The starting design is a 63-residue minibinder that lays its second and third helices against the Flp pilus assembly ATPase CpaE from Actinomycetes.

The target sequence, which may be a single domain of the protein: MTDPYSAWRPPATGKTIGSAHVKGGGTTKTTAAILTGHAYIARGETVDVISFDYFHSAVSWADKAHEGLGLGKAAHRPWPKNYNVEPADTDDDLWSLIHGSAASRRIIDGGPADPESFKKVVRLSDTVILPTEPSYLTIEQVTAAFELVGEIEEEQNRQIDARVLLVRVNPSLALTKDVREALTTVNIPVMESMIRQDGNIARAAHTVPLRCFGYEKVVEELEAS

The starting binder: MRDPEEMTARELIEGIRASGSEPAVSVAEAGLEEDGLESPKYYKALVALLTQLRRREERRRRQ

The two are predicted to dock like this:
């Protein structure tokens, strides 16, 4: 009996990163995918971002940036040649784009925030980043995601590198520190890097930004492990 | 020991306080202040938090 997901593993070359979560609202997975991609471009890598999303916000970002339709005059930089953003509308699209990619880094912008879509992204990823805004809801949101990662680890008989990336962080709030410490207490992996709340990130939408707003540290951390 | 899903919100808060994790207590108190004891979102968050605290405690005992 053939398992329908038997071929759903990351390419043997490695370096496939999923940006995904099981819940919407407050997570910024597309922003994380795009800016992580730019951080890799800045390091001299080639990047394919695969948008597994109903609206393909990542594709819209790249297209508008290339056309010069972003905010502000400094936003009129053309999209980098070694940085491709491709839509995947179906499971077959996602698989084919991931396994057909010759880029040195592949990033999946995880689609609808639902368990089945999340699992598809996890199956194809070497590393999963869960962009998460710190709140009293954080533990509930991330434990649901890690339970699904655990299901795929058993299915595929491998350990999957999944980590929380705290985003929209206001460092002056005690809740940020308390959420990080609570995650540590319950042994949920959380990245040392954090992405601060910064209105300039929103203004970078649909541009090739001049800086990566902390995602250069995220990439440094991913590569050091 | 009852499953967290079978506990009331007040019992869940008491269980979290008994865990000895000040950060977990702080998170539970922030949710109480923000949404209140009757919030279904808050209840789910309390269930998840206590569940994870108990799983960590069980792992430590097995070591």
């Amino acid at each position: 009996m053939t398992d329908p997901y038997s071929a759903w593993r990351p390419p043997a070359t490695g370096k496939t990163i999923g940006s995904a979560h099981v819940k919407g609202g407050g997570t910024t997975k597309t922003t994380a995918a795009i800016l992580t991609g730019h951080a890799y471009i800045a390091r001299g890598e080639t990047v394919d971002v695969i948008s597994f999303d109903y609206f393909h916000s990542a594709v819209s970002w790249a297209d508008k940036a290339h056309e010069g339709l972003g905010l502000g005059k400094a936003a009129h930089r053309p999209w980098p040649k070694n940085y491709n953003v491709e839509p995947a509308d179906t499971d077959d699209d996602l698989w084919s784009l991931i396994h057909g990619s010759a880029a040195s880094r592949r990033i999946i912008d995880g689609g609808p925030a639902d368990p089945e879509s999340f699992k598809k992204v996890v199956r194809l990823s070497d590393t999963v980043i869960l962009p998460t805004e710190p709140s009293y809801l954080t533990i509930e949101q991330v434990t649901a995601a890690f339970e699904l990662v655990g299901e795929i680890e058993e299915e595929q008989n491998r350990q999957i590198d999944a980590r929380v990336l705290l985003v929209r962080v206001n460092p002056s709030l005690a809740l940020t520190k308390d959420v990080r410490e609570a995650l540590t207490t319950v042994n949920i992996p959380v990245m040392e890097s954090m992405i601060r709340q910064d209105g300039n990130i929103a203004r970078a939408a649909h541009t090739v930004p001049l800086r990566c707003f902390g995602y250069e540290k995220v990439v440094e951390e991913l590569e050091a492990s | 020991m009852r499953d967290p899903e079978e506990m009331t919100a007040r019992e869940l808060i008491e269980g979290i306080r008994a865990s000895g994790s000040e950060p977990a207590v702080s998170v539970a108190e922030a949710g109480l202040e923000e949404d209140g004891l009757e919030s279904p979102k808050y209840y789910k968050a309390l269930v998840a938090l206590l569940t994870q605290l108990r799983r960590r405690e069980e792992r430590r005992r097995r070591q």

Every structure and outcome here is computational: a prediction of the interface, not an assay, decides how each variant ranks.

On the binder's second helix, P23, S26 and V27 gather around target D178, while A30 meets target L175. The target's loop residue Y136 is surrounded by binder V27, E34, D35, Y42 and A45. The third helix runs past target I139 and E140 toward T185 and V186, with salt bridges from binder K44 to target E140 and from binder R55 to target E147. This design is the current lead until a variant outranks it, and each trial builds on whichever design holds that place.

Trial 1, P23A+Q52Y, is predicted to weaken binding greatly. In the starting design, binder P23 rests against target D178, E181 and A182, and binder Q52 against target T143 and V186. The variant cannot be placed reliably on the target. A rigid aromatic ring may be too much for position 52, or the proline may matter, and this pair cannot separate the two.

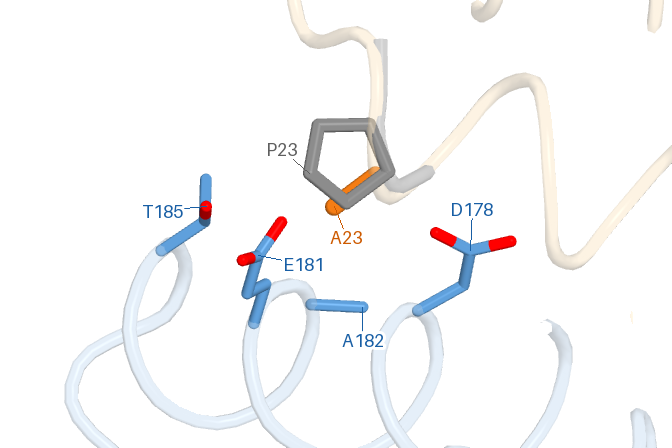
Binder P23A laid onto the earlier pose near target D178, E181 and A182, with the old side chain in gray, the new one in orange and target residues in blue. The close-ups each come from a single predicted structure, whose polar contacts are dashed; the text follows the consensus of the predictions, so the two can differ.

Trial 2 makes S26N, and predicted affinity increases sharply. Both serine and asparagine at this second-helix position touch target D178 and hydrogen bond to it, so the contacts alone do not explain the gain. The longer amide may meet the carboxylate at a better distance or angle. S26N is carried forward in the current lead.

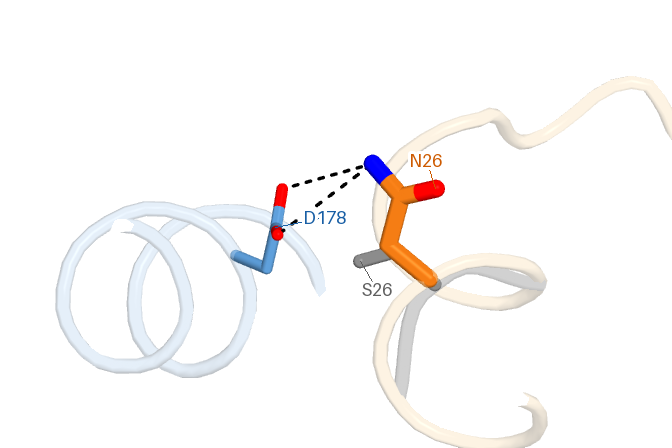
Binder S26N beside target D178.

In trial 3, S21L+K44N comes out behind in the prediction. Binder position 21, in a loop, only grazes target T185 as either serine or leucine. Binder K44 has little contact with target E140 in the current lead, and the same goes for asparagine. Exposing a greasy side chain or removing a positive charge near a glutamate could each cost something, but the contacts show no clear cause.

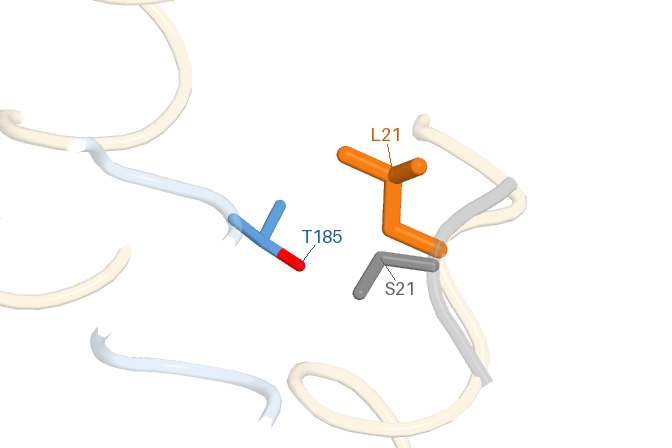
Binder S21L near target T185.

Trial 4, N26K+L53Y, is expected to be a much weaker binder. Lysine at 26 still touches target D178 but loses the hydrogen bond, despite offering an opposite charge. On the third helix, L53 lay against target V186, whereas tyrosine meets T185 instead. Binder P23 also loses its contact with target D178. Either the missing hydrogen bond or the disturbed hydrophobic packing could be responsible.

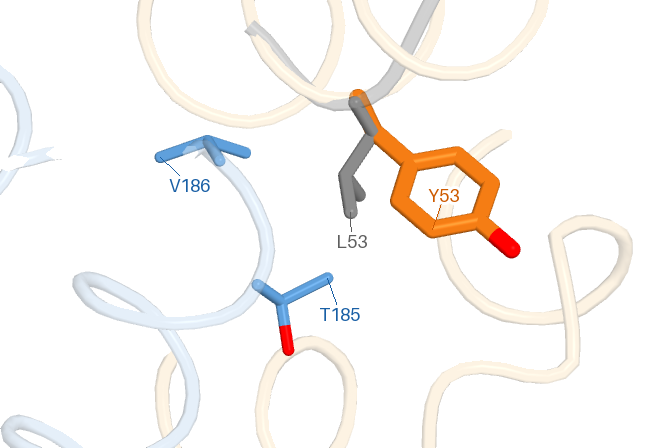
Binder L53Y with target T185 and V186.

With A48G in trial 5, predicted affinity decreases steeply. The alanine's methyl group sits against target E140, and glycine keeps no consistent contact with the target. Glycine also tends to destabilize helices, so this small deletion may both leave a gap and loosen the binder's third helix.

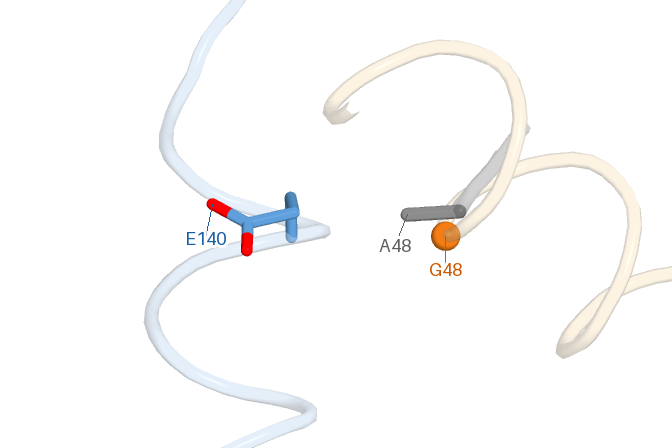
Binder A48G opposite target E140.

Trial 6 tries R56K, which is predicted to bind worse. Arginine, toward the end of the third helix, leans on target T185 and hydrogen bonds to its backbone. Lysine keeps that bond and the positive charge, but its packing shifts to target N187. Why so modest a rearrangement should hurt is unclear.

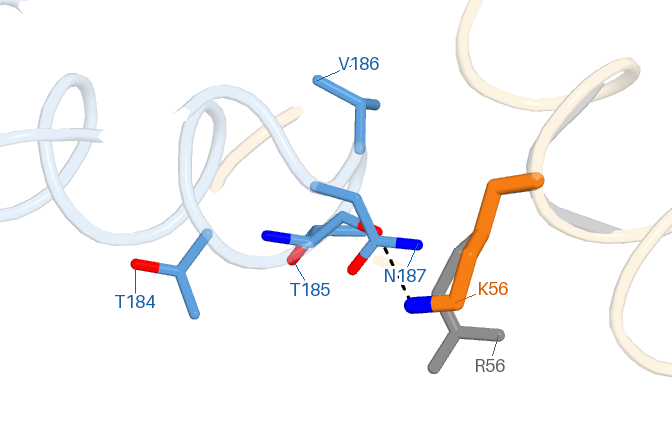
Binder R56K alongside target T185, V186 and N187.

Trial 7, K41R+L53N, falls far behind in the prediction. In the current lead, binder K41 contacts target L137 and binder L53 contacts target V186; the variant has no dependable binding position. Arginine preserves the charge at 41, while asparagine puts a polar amide where leucine met a hydrophobic valine. That makes L53N the likelier cause on chemical grounds, although it is not tested alone.

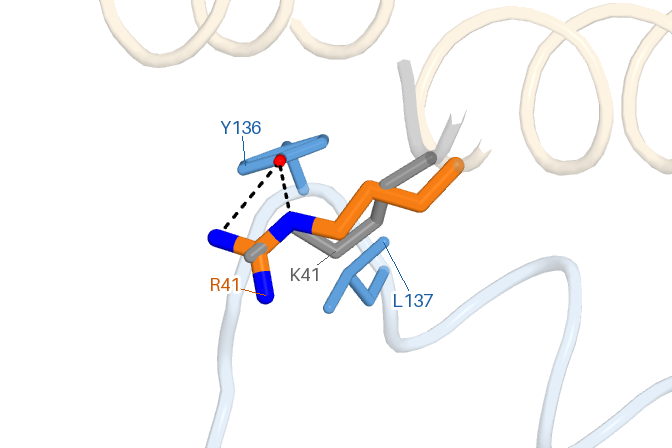
Binder K41R near target Y136 and L137.

V27R, in trial 8, is predicted to weaken binding severely. The valine nestles among target Y136, D178 and V179, linking the target's loop to one of its helices. With arginine, the prediction no longer settles on a trustworthy complex. A long, charged side chain probably cannot fit this enclosed spot, even with an aspartate nearby.

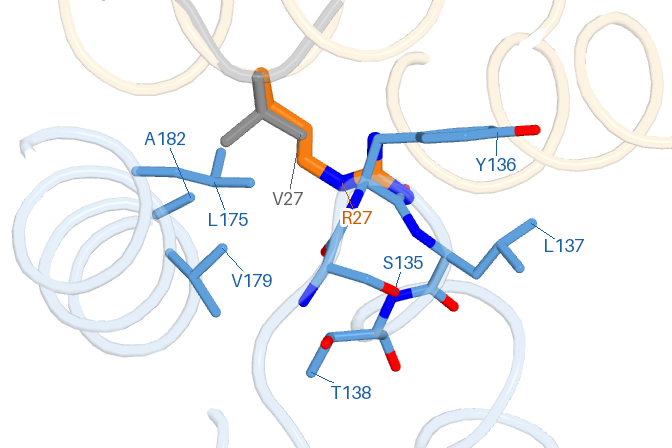
Binder V27R laid onto the earlier pose, among target Y136, L175, V179 and A182.

Trial 9 combines P23A+Q52A and comes out ahead in the prediction. Alanine at 23 keeps the proline's contacts with target D178, E181 and A182. Alanine at 52 gives up target T143 but stays against V186, and elsewhere binder K44 forms a salt bridge with target E140. Both substitutions join S26N in the current lead.

Trial 1 also contained P23A, so the contrast suggests that position 52 suits a small side chain better than a tyrosine. That earlier variant lacked S26N, however, and neither alanine can claim this gain by itself.

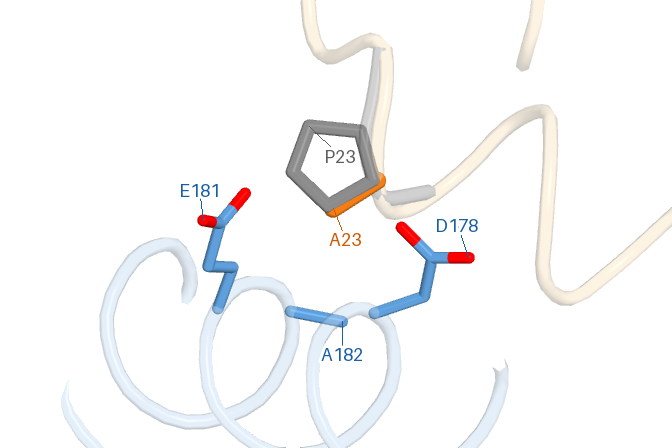
Binder P23A with target D178, E181 and A182.

For trial 10, E34L+A45R, predicted affinity decreases. Both original residues lie against target Y136, and the variant binds in a different pose. Binder L34 now touches target D3, while binder R45 meets target Y5, D92, W95 and S96, with a salt bridge to D92 and a backbone hydrogen bond to S96. These new contacts belong to another arrangement altogether, which may mean that the pair no longer fits around target Y136.

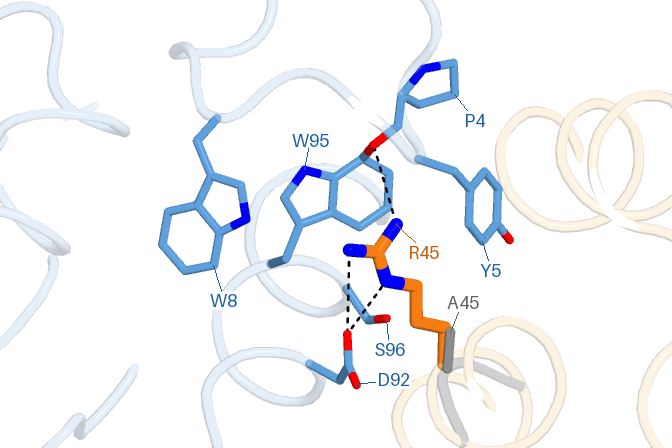
Binder A45R near target Y5, D92, W95 and S96, with the old binder laid onto the new pose.

Trial 11 introduces D35Y and is predicted to bind far worse. The aspartate, on the second helix, both touches target Y136 and hydrogen bonds to it. No reliable placement emerges with tyrosine. Replacing a compact hydrogen bond acceptor with a large ring plausibly breaks that bond and crowds the site.

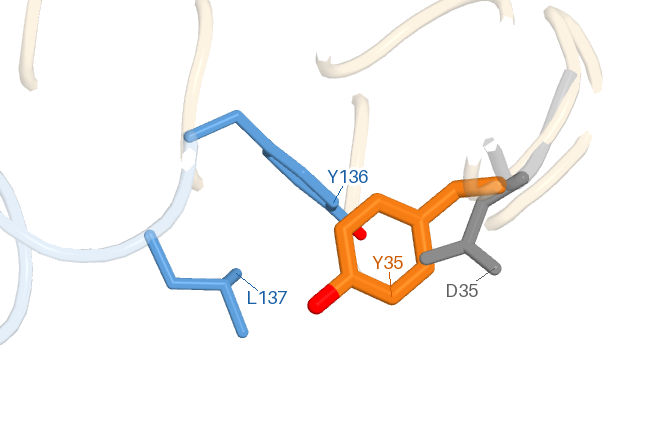
Binder D35Y laid onto the earlier pose beside target Y136 and L137.

In trial 12, A30I+A45I is expected to give a much weaker binder. Binder A30 sits against target L175 and binder A45 against target Y136, and with two isoleucines the pose becomes uncertain. Extra hydrophobic surface helps only where there is room for it, and one or both of these branched side chains may hold the helices off the target.

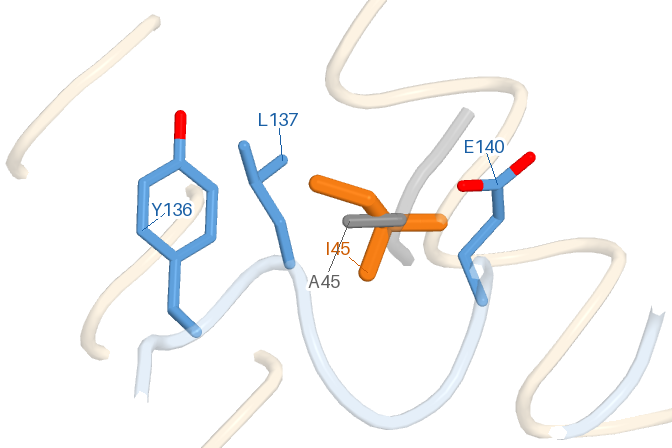
Binder A45I with target Y136, L137 and E140.

Trial 13 makes A45K alone, and predicted affinity drops a long way. The alanine's close fit against target Y136 gives way to a complex that cannot be modelled with confidence. This time the loss belongs to position 45. Together with the arginine and isoleucine variants, it suggests that the space there is too tight for a large side chain, charged or hydrophobic.

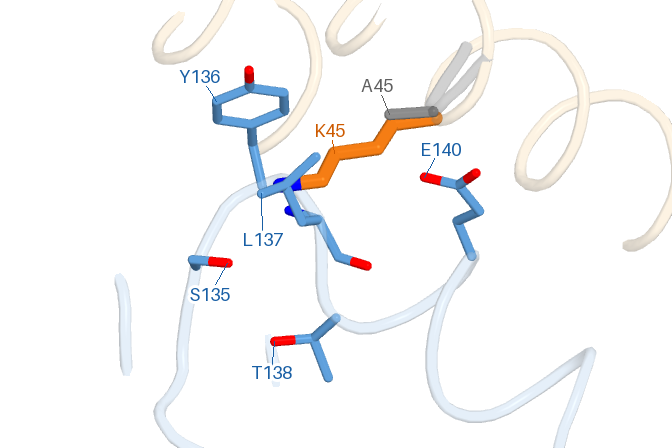
Binder A45K laid onto the earlier pose near target Y136, L137 and E140.

Trial 14, R56A, is predicted to strengthen binding. In the current lead, the arginine only brushes target T185 and N187, whereas alanine settles against target V186. Since lysine fared worse here in an earlier background, a reasonable reading is that a small, helix-favoring residue serves this hydrophobic spot better than a long, flexible cation. R56A becomes part of the current lead.

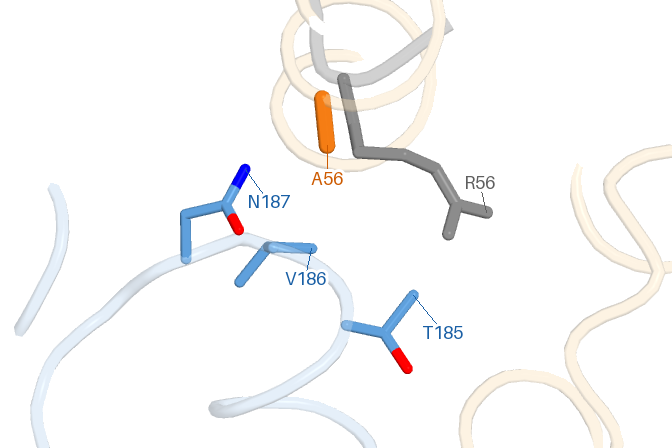
Binder R56A alongside target T185, V186 and N187.

With L49Y, trial 15 comes out far behind in the prediction. Leucine on the third helix meets target I139, and tyrosine keeps that contact while also reaching target A182. The contacts therefore do not account for the loss. The ring may fit awkwardly, or its hydroxyl may be buried without a partner.

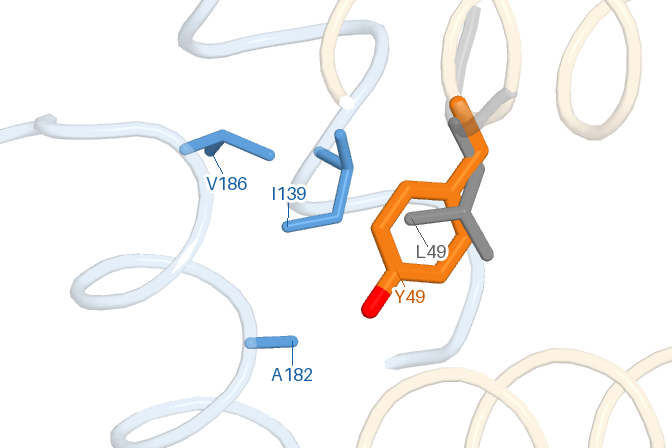
Binder L49Y among target I139, A182 and V186.

Trial 16 tests G31E, which is predicted to bind much worse. The glycine, on the second helix, makes only glancing contact with target Y136, yet the glutamate variant finds no convincing pose. Having no side chain may be the glycine's contribution, leaving space for the target's loop to approach.

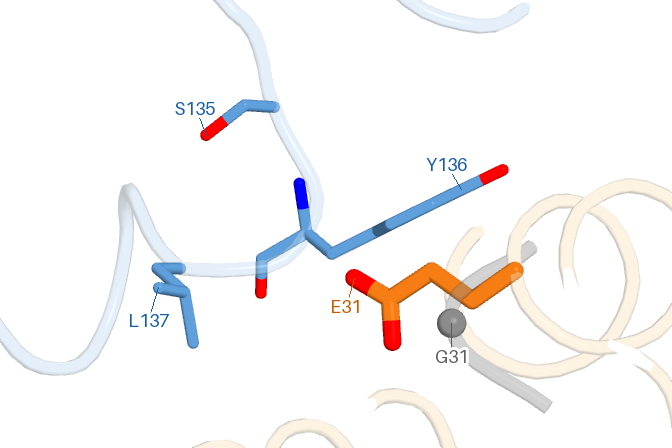
Binder G31E laid onto the earlier pose next to target S135, Y136 and L137.

In trial 17, Y42M+A52R brings a large decrease in predicted affinity. Methionine at 42 still touches target Y136, as tyrosine did. Arginine at 52 keeps the contact with target V186, adds a hydrogen bond to its backbone and reaches target I188. Elsewhere, binder A23 picks up target A182, but binder L49 loses target I139. The arginine may shift the helix off that hydrophobic contact, or the aromatic ring at 42 may be missed.

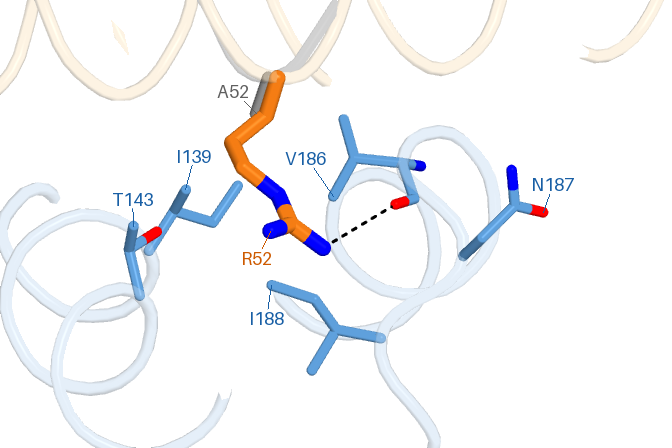
Binder A52R with target I139, V186 and I188.

The best design overall is the one from trial 14, which carries P23A+S26N+Q52A+R56A. Its interface is modelled with confidence, and it is predicted to bind far better than the start.

Its sequence: MRDPEEMTARELIEGIRASGSEAAVNVAEAGLEEDGLESPKYYKALVALLTALRRAEERRRRQ

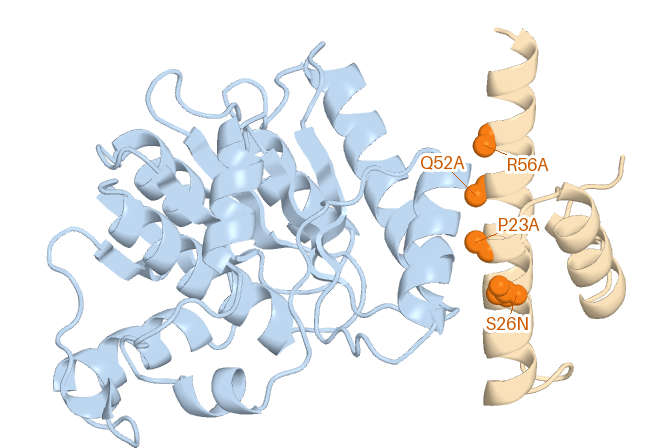
The whole final complex, with the target in pale blue, the binder in pale orange and the side chains that differ from the start as orange spheres.

Against this target, the predictions favor a close-fitting enclosure for target Y136. On the binder, that means a compact hydrophobic valine at 27, a hydrogen-bonding aspartate at 35 and very little bulk at G31 and A45. Binder E34 and Y42 complete the enclosure, though neither is tested alone. Beside target D178, the preferred partner is a hydrogen-bonding asparagine at binder position 26, with alanine accommodated at 23.

Along the binder's third helix, the predictions favor alanine over glycine at 48, against target E140, and leucine over tyrosine at 49, against target I139. Target V186 is best served by a nonpolar patch of binder A52, L53 and A56. The salt bridge from binder R55 to target E147 persists, but its worth is untested. The things to avoid are long charged or bulky side chains in the tight positions, and new contacts that come at the expense of the existing fit.